# A nanobody interface with ribonuclease P protein

The target was the ribonuclease P protein component from Myxococcota: MSKEARLRQRAEYLAVQSDGTKLHGRHVLAIARKRPAPDLVGRLGITVTKKVGNAVVRNRIRRLLREWLRTNGWVPTGWDMVLVAKDSAARQLHPSDFAPDLTKILRHLS

The starting nanobody, numbered sequentially along its chain, was: QVQLQESGGGLVQPGGSLRLSCAASGTGSNLANVGWYRQAPGKERELVASINRLEIANYAESVEGRFTISRDNVKNTLYLQMNSLKPEDTAMYYCRDQIEGSWGQGTQVTVSS

Here is the predicted structure of the unmutated complex.
Amino acid sequence: MSKEARLRQRAEYLAVQSDGTKLHGRHVLAIARKRPAPDLVGRLGITVTKKVGNAVVRNRIRRLLREWLRTNGWVPTGWDMVLVAKDSAARQLHPSDFAPDLTKILRHLS
Amino acid sequence: QVQLQESGGGLVQPGGSLRLSCAASGTGSNLANVGWYRQAPGKERELVASINRLEIANYAESVEGRFTISRDNVKNTLYLQMNSLKPEDTAMYYCRDQIEGSWGQGTQVTVSS
């Protein structure tokens, strides 16, 4: 995965979270903001706080979300999106467990 | 590494049609977000259309209604159907895996009388 497709710095996360549109799923909250130009690659950030689980659980959540998006559909061109895991994400074991959330969220970004 | 190979370019009269193909190969090539770009002489490379694996597509305003991006996830192939072609569509067309950052070598499209 190229660096271009990821939010990497705190400032980038904060910019999305301060201005982005909130889209609620059962296990995740998406916060999405249009990039300055419509031809810029879609970028993903994932936030999982310590209240959701220990490091093993948090890393599993990040892996499941990234894998589903890489395999089934990434953040659309022209968007930045931060996924914030809800507490219920800690009990999900497979990428497909997030599919209803992520499909709905991505369809709203066009 | 993802390898991308475009084909289907050529010379066509104004109002004509062409269909570009982009075959993807290599380990880990899912084409989660992929797009067609073009570069005309003396201009910067620009996004023409993009599509994700859920088939959510976006188009540049200059081609909307005339071009259709599509994909075949079994063949791992990306397509661009170009209808009602105009001289200003003349450019080298490239496919790009937007996630891995890989580019194809390009295929030339020339629209001329």

All structures and binding effects described here were computed, and only experiments could confirm them.

## CDR2 and the target's C-terminal end

Trial 1 changed the binder in two places, S to G at position 50 and N to D at position 58. S50 had hydrogen-bonded to target T77, while N58 had only grazed target P76, T77 and S110. By the model, the variant was far less likely to bind, and the starting design remained the template, the best design so far. No reliable pose emerged. Glycine lacks serine's hydroxyl, a plausible cost, although the new negative charge may also have mattered.

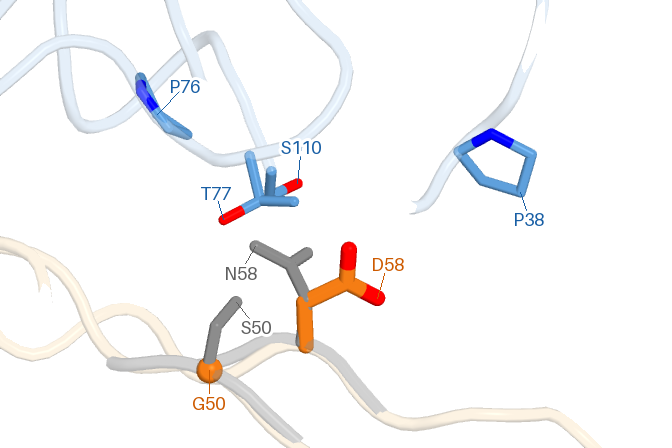
S to G at position 50 and N to D at position 58 near target P76, T77 and S110, with old side chains gray, new ones orange and target residues blue. Only one of the repeated predictions is pictured each time, with dashes for its possible hydrogen bonds; some don't hold up in repeat predictions, and the text doesn't count them.

Trial 2 combined N to D at position 52 with I to Q at position 56. N52 had rested against target G73, and I56 against target L106, R107 and S110. The predicted chance of binding fell steeply, and the template stayed. The model could not place the variant with confidence, perhaps because glutamine offered a poorer nonpolar surface to the target's C-terminal helix.

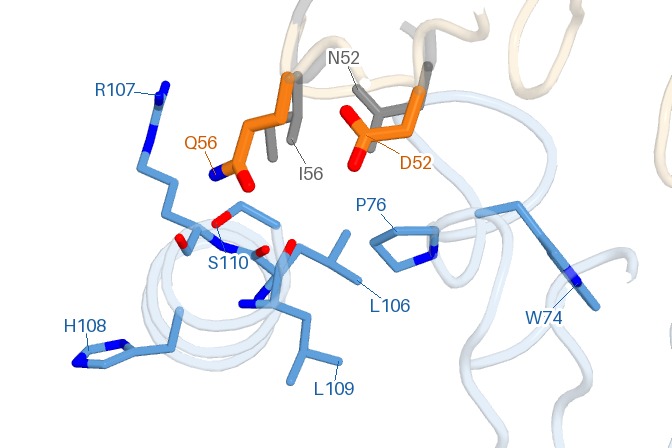
N to D at position 52 and I to Q at position 56, with target W74, L106, R107 and S110.

In trial 3, the replacements were N to T at position 33, in CDR1, and I to R at position 56. Besides the I56 contacts, this altered a residue that had touched target W74 and hydrogen-bonded to the backbone of target W74 and V75. The model rated binding far less likely, so neither was kept. The pose was uncertain, but an arginine near target R107 could have met charge repulsion.

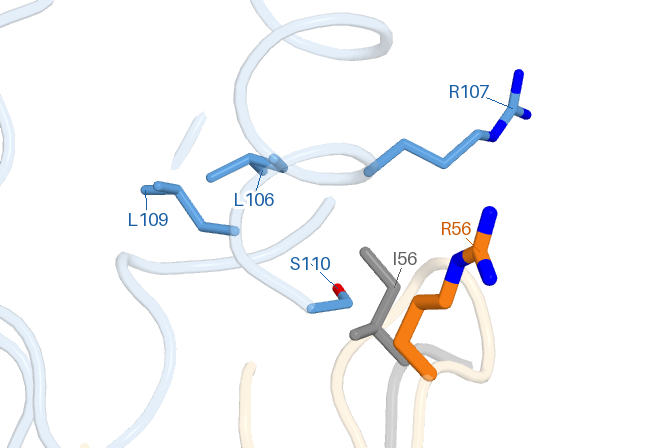
I to R at position 56, beside target L106, R107 and S110.

## The binder's loops around target W74 and T77

Trial 4 moved to CDR3, with Q to L at position 98 and G to Y at position 101. Q98 had touched target V41 and hydrogen-bonded to target T77; G101 had just brushed target S2. The variant was less likely to bind, by the model, and was set aside.

Y101 reached target S2, E4 and V41, and binder R53 gained a backbone hydrogen bond with target N72, but L98 hardly met T77. Also lost were binder A32's contact with target R70 and the hydrogen bonds from binder S50 and I99 to target T77 and S2. The added aromatic surface apparently did not repay these losses.

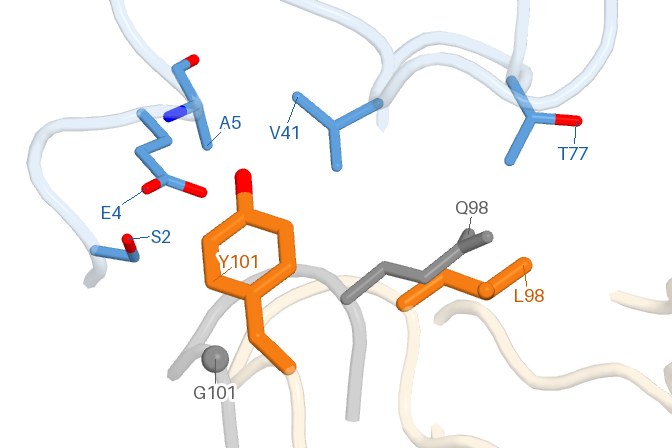
Q to L at position 98 and G to Y at position 101, with target S2, E4, V41 and T77.

Trial 5 paired N to K at position 33 with R to G at position 53. N33 had engaged target W74 and V75, while R53 had hydrogen-bonded to the backbone of target T71 and leaned on target N72. Binding became much less likely in the model, leaving the template unchanged. No dependable pose was found. Glycine removed a side chain suited to bonding at a helix end, and lysine may have been awkward beside W74.

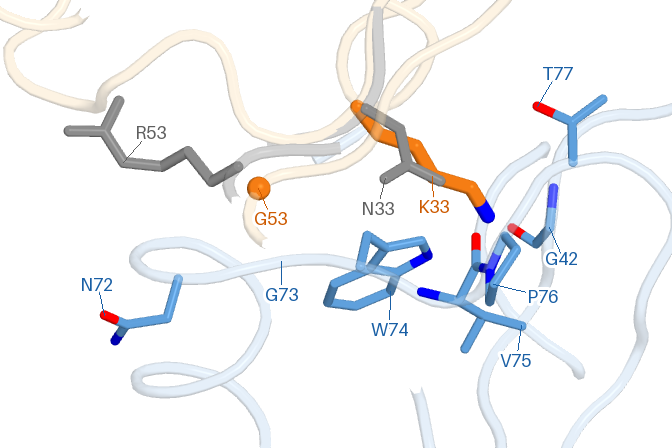
N to K at position 33 and R to G at position 53, with target N72, W74 and V75.

Trial 6 introduced R to D at position 53 and L to F at position 54. R53 had met target T71 and N72, and L54 had lain against target T103 and L106. This pair was predicted to be far less likely to bind and was dropped. Its placement was unresolved. Aspartate cannot donate arginine's hydrogen bonds, and the phenyl ring may have crowded the target helix.

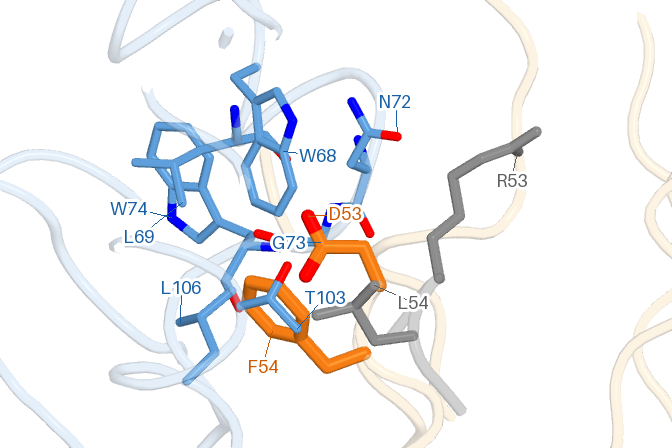
R to D at position 53 and L to F at position 54, with target N72, T103 and L106.

Trial 7 made the replacements N to R at position 33 and I to F at position 99. Both old residues had touched target W74; I99 had also contacted target M1 and shared a backbone hydrogen bond with target S2. The model judged the variant much less likely to bind, and the template held. With no settled pose to inspect, crowding of W74 by two larger side chains was only a possibility.

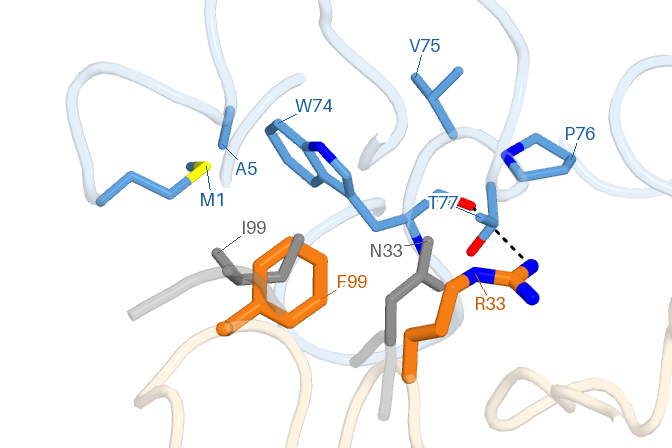
N to R at position 33 and I to F at position 99, around target M1, W74 and V75.

Trial 8 tested L to S at position 54 and I to W at position 99. The old residues had supplied nonpolar contacts, L54 to target T103 and L106, and I99 to target M1 and W74. Modelled binding was far less likely, and both replacements were discarded. No clear complex formed. Serine may have covered too little surface, or tryptophan demanded too much room.

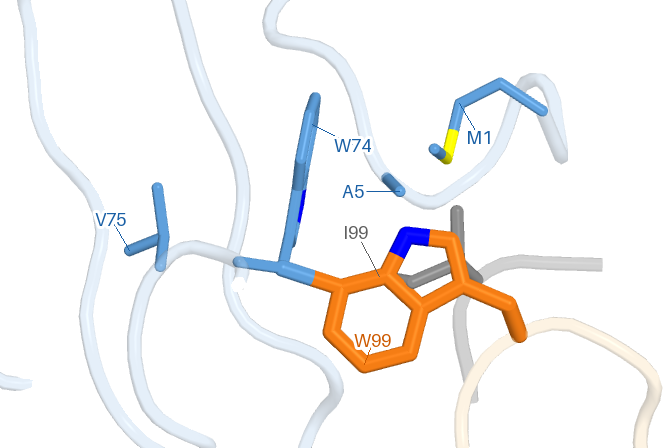
I to W at position 99, near target M1, A5 and W74.

Trial 9 brought N to L at position 33 together with I to V at position 99, replacing the asparagine that had bonded to the backbone of target W74 and V75 and the isoleucine that had touched target M1 and W74. By the model, this design was far more likely to bind, and it became the template.

L33 and V99 both lay against W74. V99 kept the backbone bond with target S2, though the M1 contact and the bonds made by N33 disappeared. Binder N30 now touched target T71, and binder I56 touched target P76. Two modest aliphatic side chains probably suited the tryptophan ring well enough to outweigh the lost bonds, but their separate shares were unknown.

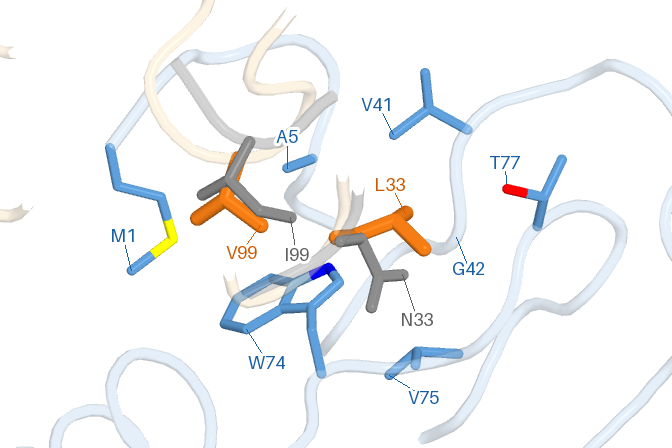
N to L at position 33 and I to V at position 99, with target M1, W74 and V75.

## The contacts around target R70 and L106

Trial 10 combined A to P at position 32 with L to I at position 54. In the new template, A32 had touched target R70, and L54 target L106. The model put the likelihood of binding far lower, so the template was retained. The pose was too uncertain to show why. Both replacements restrict geometry near the backbone and may have been hard to accommodate together.

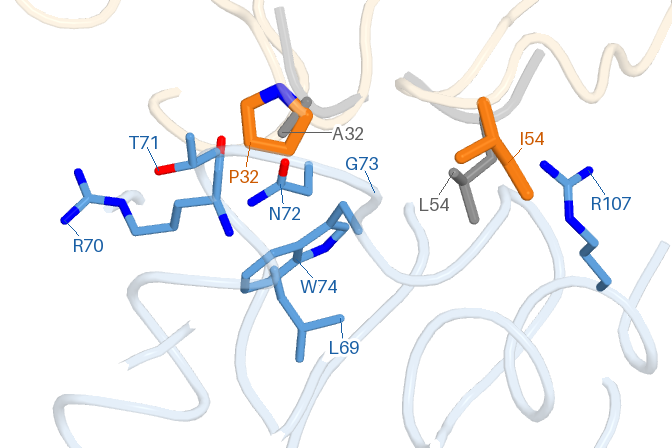
A to P at position 32 and L to I at position 54, with target R70, W74 and R107.

Trial 11 repeated A to P at position 32, this time with N to K at position 58. A32 had rested on target R70, while N58 had only skimmed target P76 and T77. The variant was more likely to bind, by the model, and took over as template.

P32 kept the R70 contact and added a backbone hydrogen bond with target W74. K58 bonded to the backbone of target S110, and binder N30 to that of R70. Proline may have steadied CDR1 while lysine's length reached the target's terminus. Proline alone evidently did not explain trial 10.

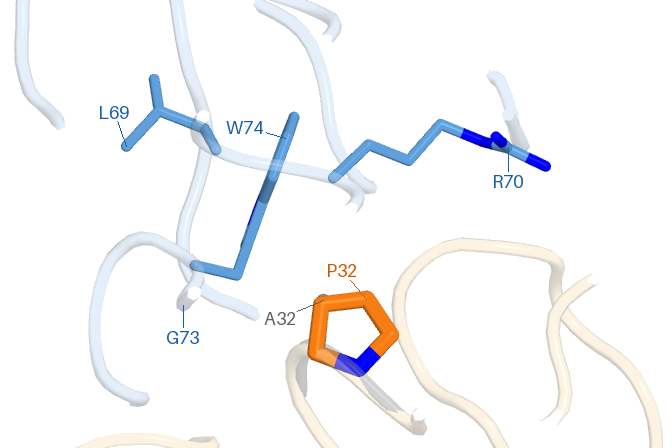
A to P at position 32, beside target R70, G73 and W74.

Trial 12 joined V to M at position 34 with E to R at position 100. V34 had made no lasting target contact, whereas E100 had formed a salt bridge with target R70 and a hydrogen bond to the backbone of target M1. Binding was predicted to be far less likely, and the template stood. No trustworthy pose resulted. Charge reversal ruled out the salt bridge, but methionine could also have disturbed the binder's own packing.

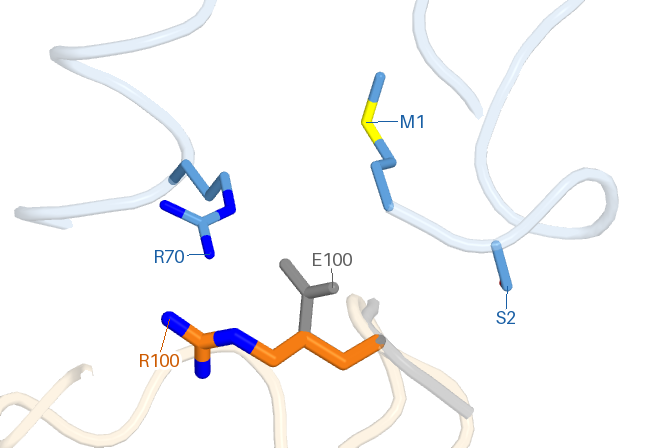
E to R at position 100, with target M1, S2 and R70.

Trial 13 took V to M at position 34 with L to I at position 54. Of the old residues, only L54 had steadily touched the target, at L106. The model found this design less likely to bind, and it was not adopted. I54 contacted target L106 and R107, M34 made no steady contact, and binder N30 lost its bond to target R70. That loss hinted at a small disturbance of CDR1, though either replacement could have been responsible.

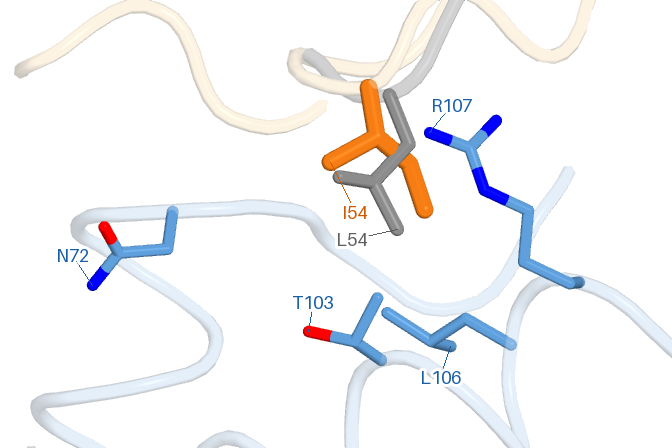
L to I at position 54, near target T103, L106 and R107.

## The CDR3 and CDR2 flanks

Trial 14 used Q to N at position 98 and E to R at position 100. Q98 had engaged target V41 and T77, and E100 target M1 and R70. The computed likelihood of binding dropped sharply, so the template remained. The binder had no well-defined position. Asparagine retains the amide but is one carbon shorter, possibly too short to reach T77.

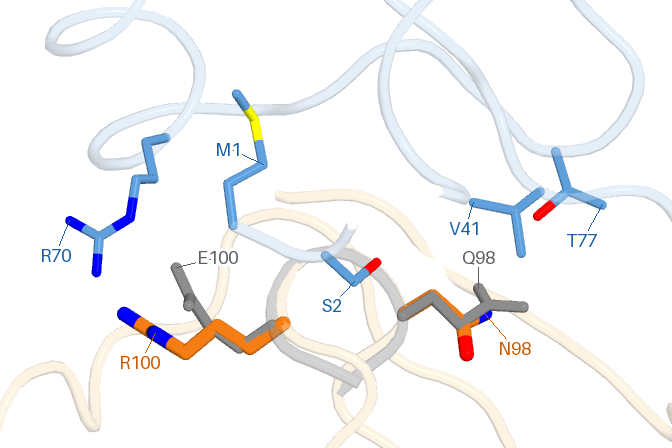
Q to N at position 98 and E to R at position 100, with target M1, V41, R70 and T77.

Trial 15 made the replacements I to T at position 56 and K to L at position 58. I56 had touched target P76 and S110, and K58 had bonded to the S110 backbone. Far less likely to bind by the model, the variant was passed over. Its pose was unreliable, but reduced nonpolar surface at 56 and the loss of a hydrogen-bond donor at 58 were both plausible costs.

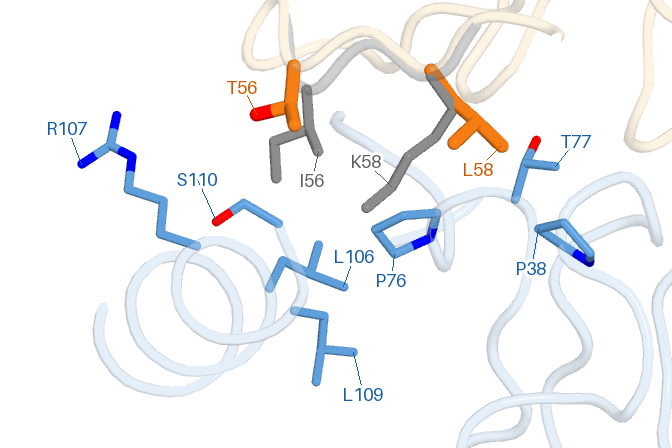
I to T at position 56 and K to L at position 58, with target P76, R107 and S110.

Trial 16 paired A to T at position 57 with E to R at position 100. A57 had lacked a steady target contact, while E100 had held target M1 and R70. The model rated this design more likely to bind, making it the template.

The pose shifted. R100 lay against target S2, and T57 made no steady contact. Binder P32 and N52 gained contacts with target G73, and binder L33 moved from target W74 to P76. The bonds from binder N30 to target R70 and from P32 to W74 were lost. The contacts did not readily explain the improvement, but the salt bridge was evidently dispensable here, so its loss alone could not account for trials 12 and 14.

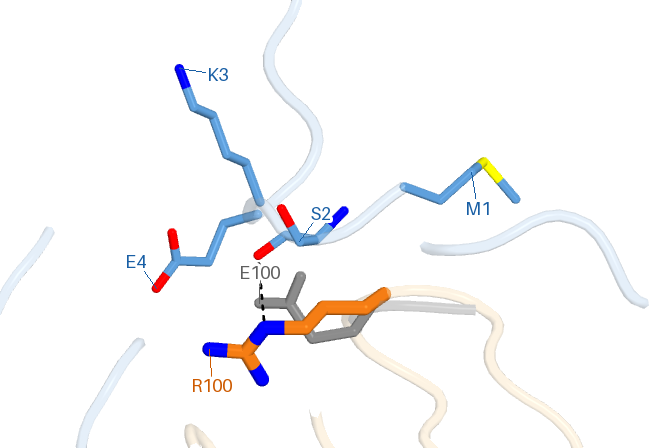
E to R at position 100, beside target M1, S2, K3 and E4.

Trial 17 introduced I to E at position 56 and R to P at position 100. In the shifted pose, I56 had touched target R107, and R100 target S2. Predicted binding became far less likely, and neither replacement was carried forward. The model settled on no pose. Glutamate might have paired with R107, but it sacrificed nonpolar surface, and proline may have distorted CDR3.

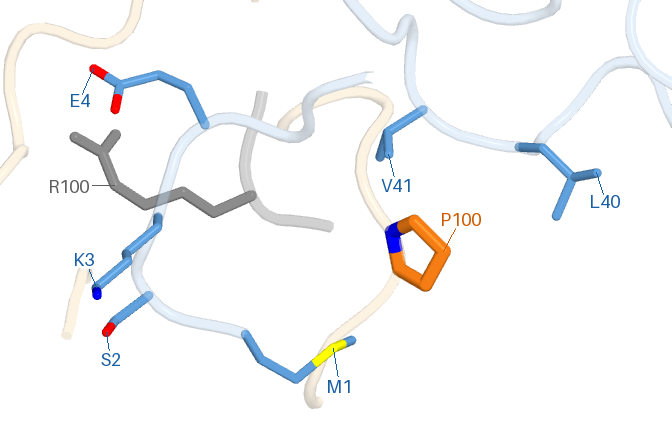
R to P at position 100, near target M1, S2 and E4.

Trial 18 combined V to M at position 34 with Q to N at position 98. V34 had remained without a steady target contact, while Q98 had both touched and hydrogen-bonded to target T77. By the model, the pair was much less likely to bind, and the template was kept. No convincing pose appeared. A shortened reach toward T77 and altered packing within the binder were again possible causes.

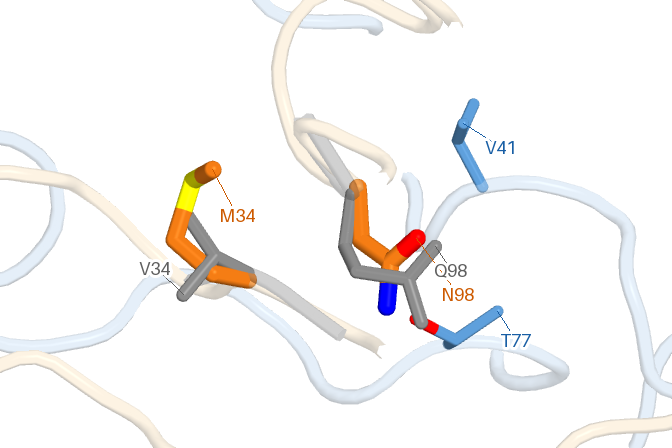
V to M at position 34 and Q to N at position 98, with target V41 and T77.

Trial 19 tested E to L at position 55 and Q to E at position 98. E55 had made no persistent target contact, and Q98 had bonded to target T77. The model considered binding far less likely, leaving the template in place. The pose was indeterminate. Glutamate matches glutamine's length but carries a charge and cannot donate a hydrogen bond, which may have mattered beside T77.

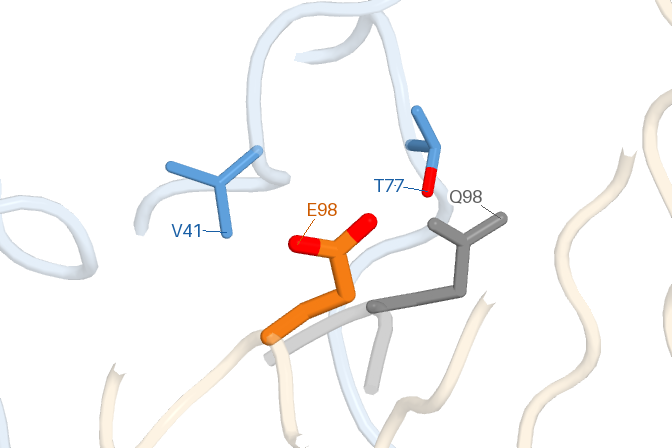
Q to E at position 98, with target V41 and T77.

## The interface as a whole

The best design overall came from trial 16 and carried P32, L33, T57, K58, V99 and R100. It had a confidently predicted interface and was, by the model, far more likely to bind than the starting nanobody.

Its sequence was: QVQLQESGGGLVQPGGSLRLSCAASGTGSNLPLVGWYRQAPGKERELVASINRLEITKYAESVEGRFTISRDNVKNTLYLQMNSLKPEDTAMYYCRDQVRGSWGQGTQVTVSS

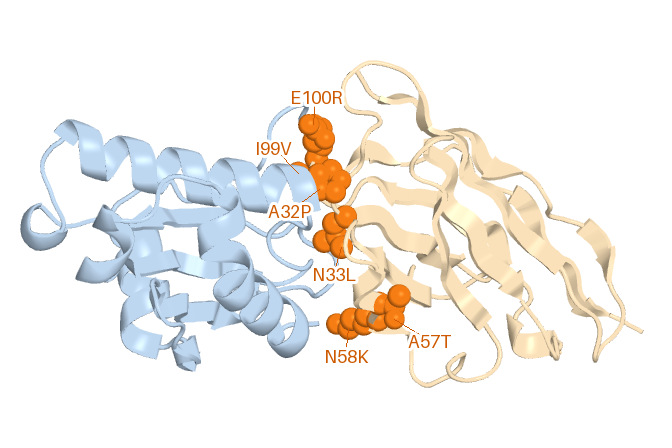
The final complex, with the target pale blue, the binder pale orange and the side chains differing from the start as orange spheres.

The predictions favored modest nonpolar side chains along the target loop from G73 to P76: binder P32 against G73 and R70, L33 against P76, and V99 against W74 and E4. They also favored aliphatic residues on the target helices, with binder L54 meeting W68, N72 and T103, and I56 meeting R107.

Polar contacts framed these surfaces. Binder R53 bonded to the backbone of target T71 and N72, Q98 to target T77, and R96 to the backbone of target D39, while N52 touched target G73. Arginine at binder position 100 was favored only alongside T57, in the shifted pose.

Because every trial changed two residues, the cautions remained inferences. The predictions favored avoiding aromatic bulk at binder position 99, long positive side chains at 33, polar or charged residues at 56, methionine at 34, and the replacement of R53, L54 or Q98.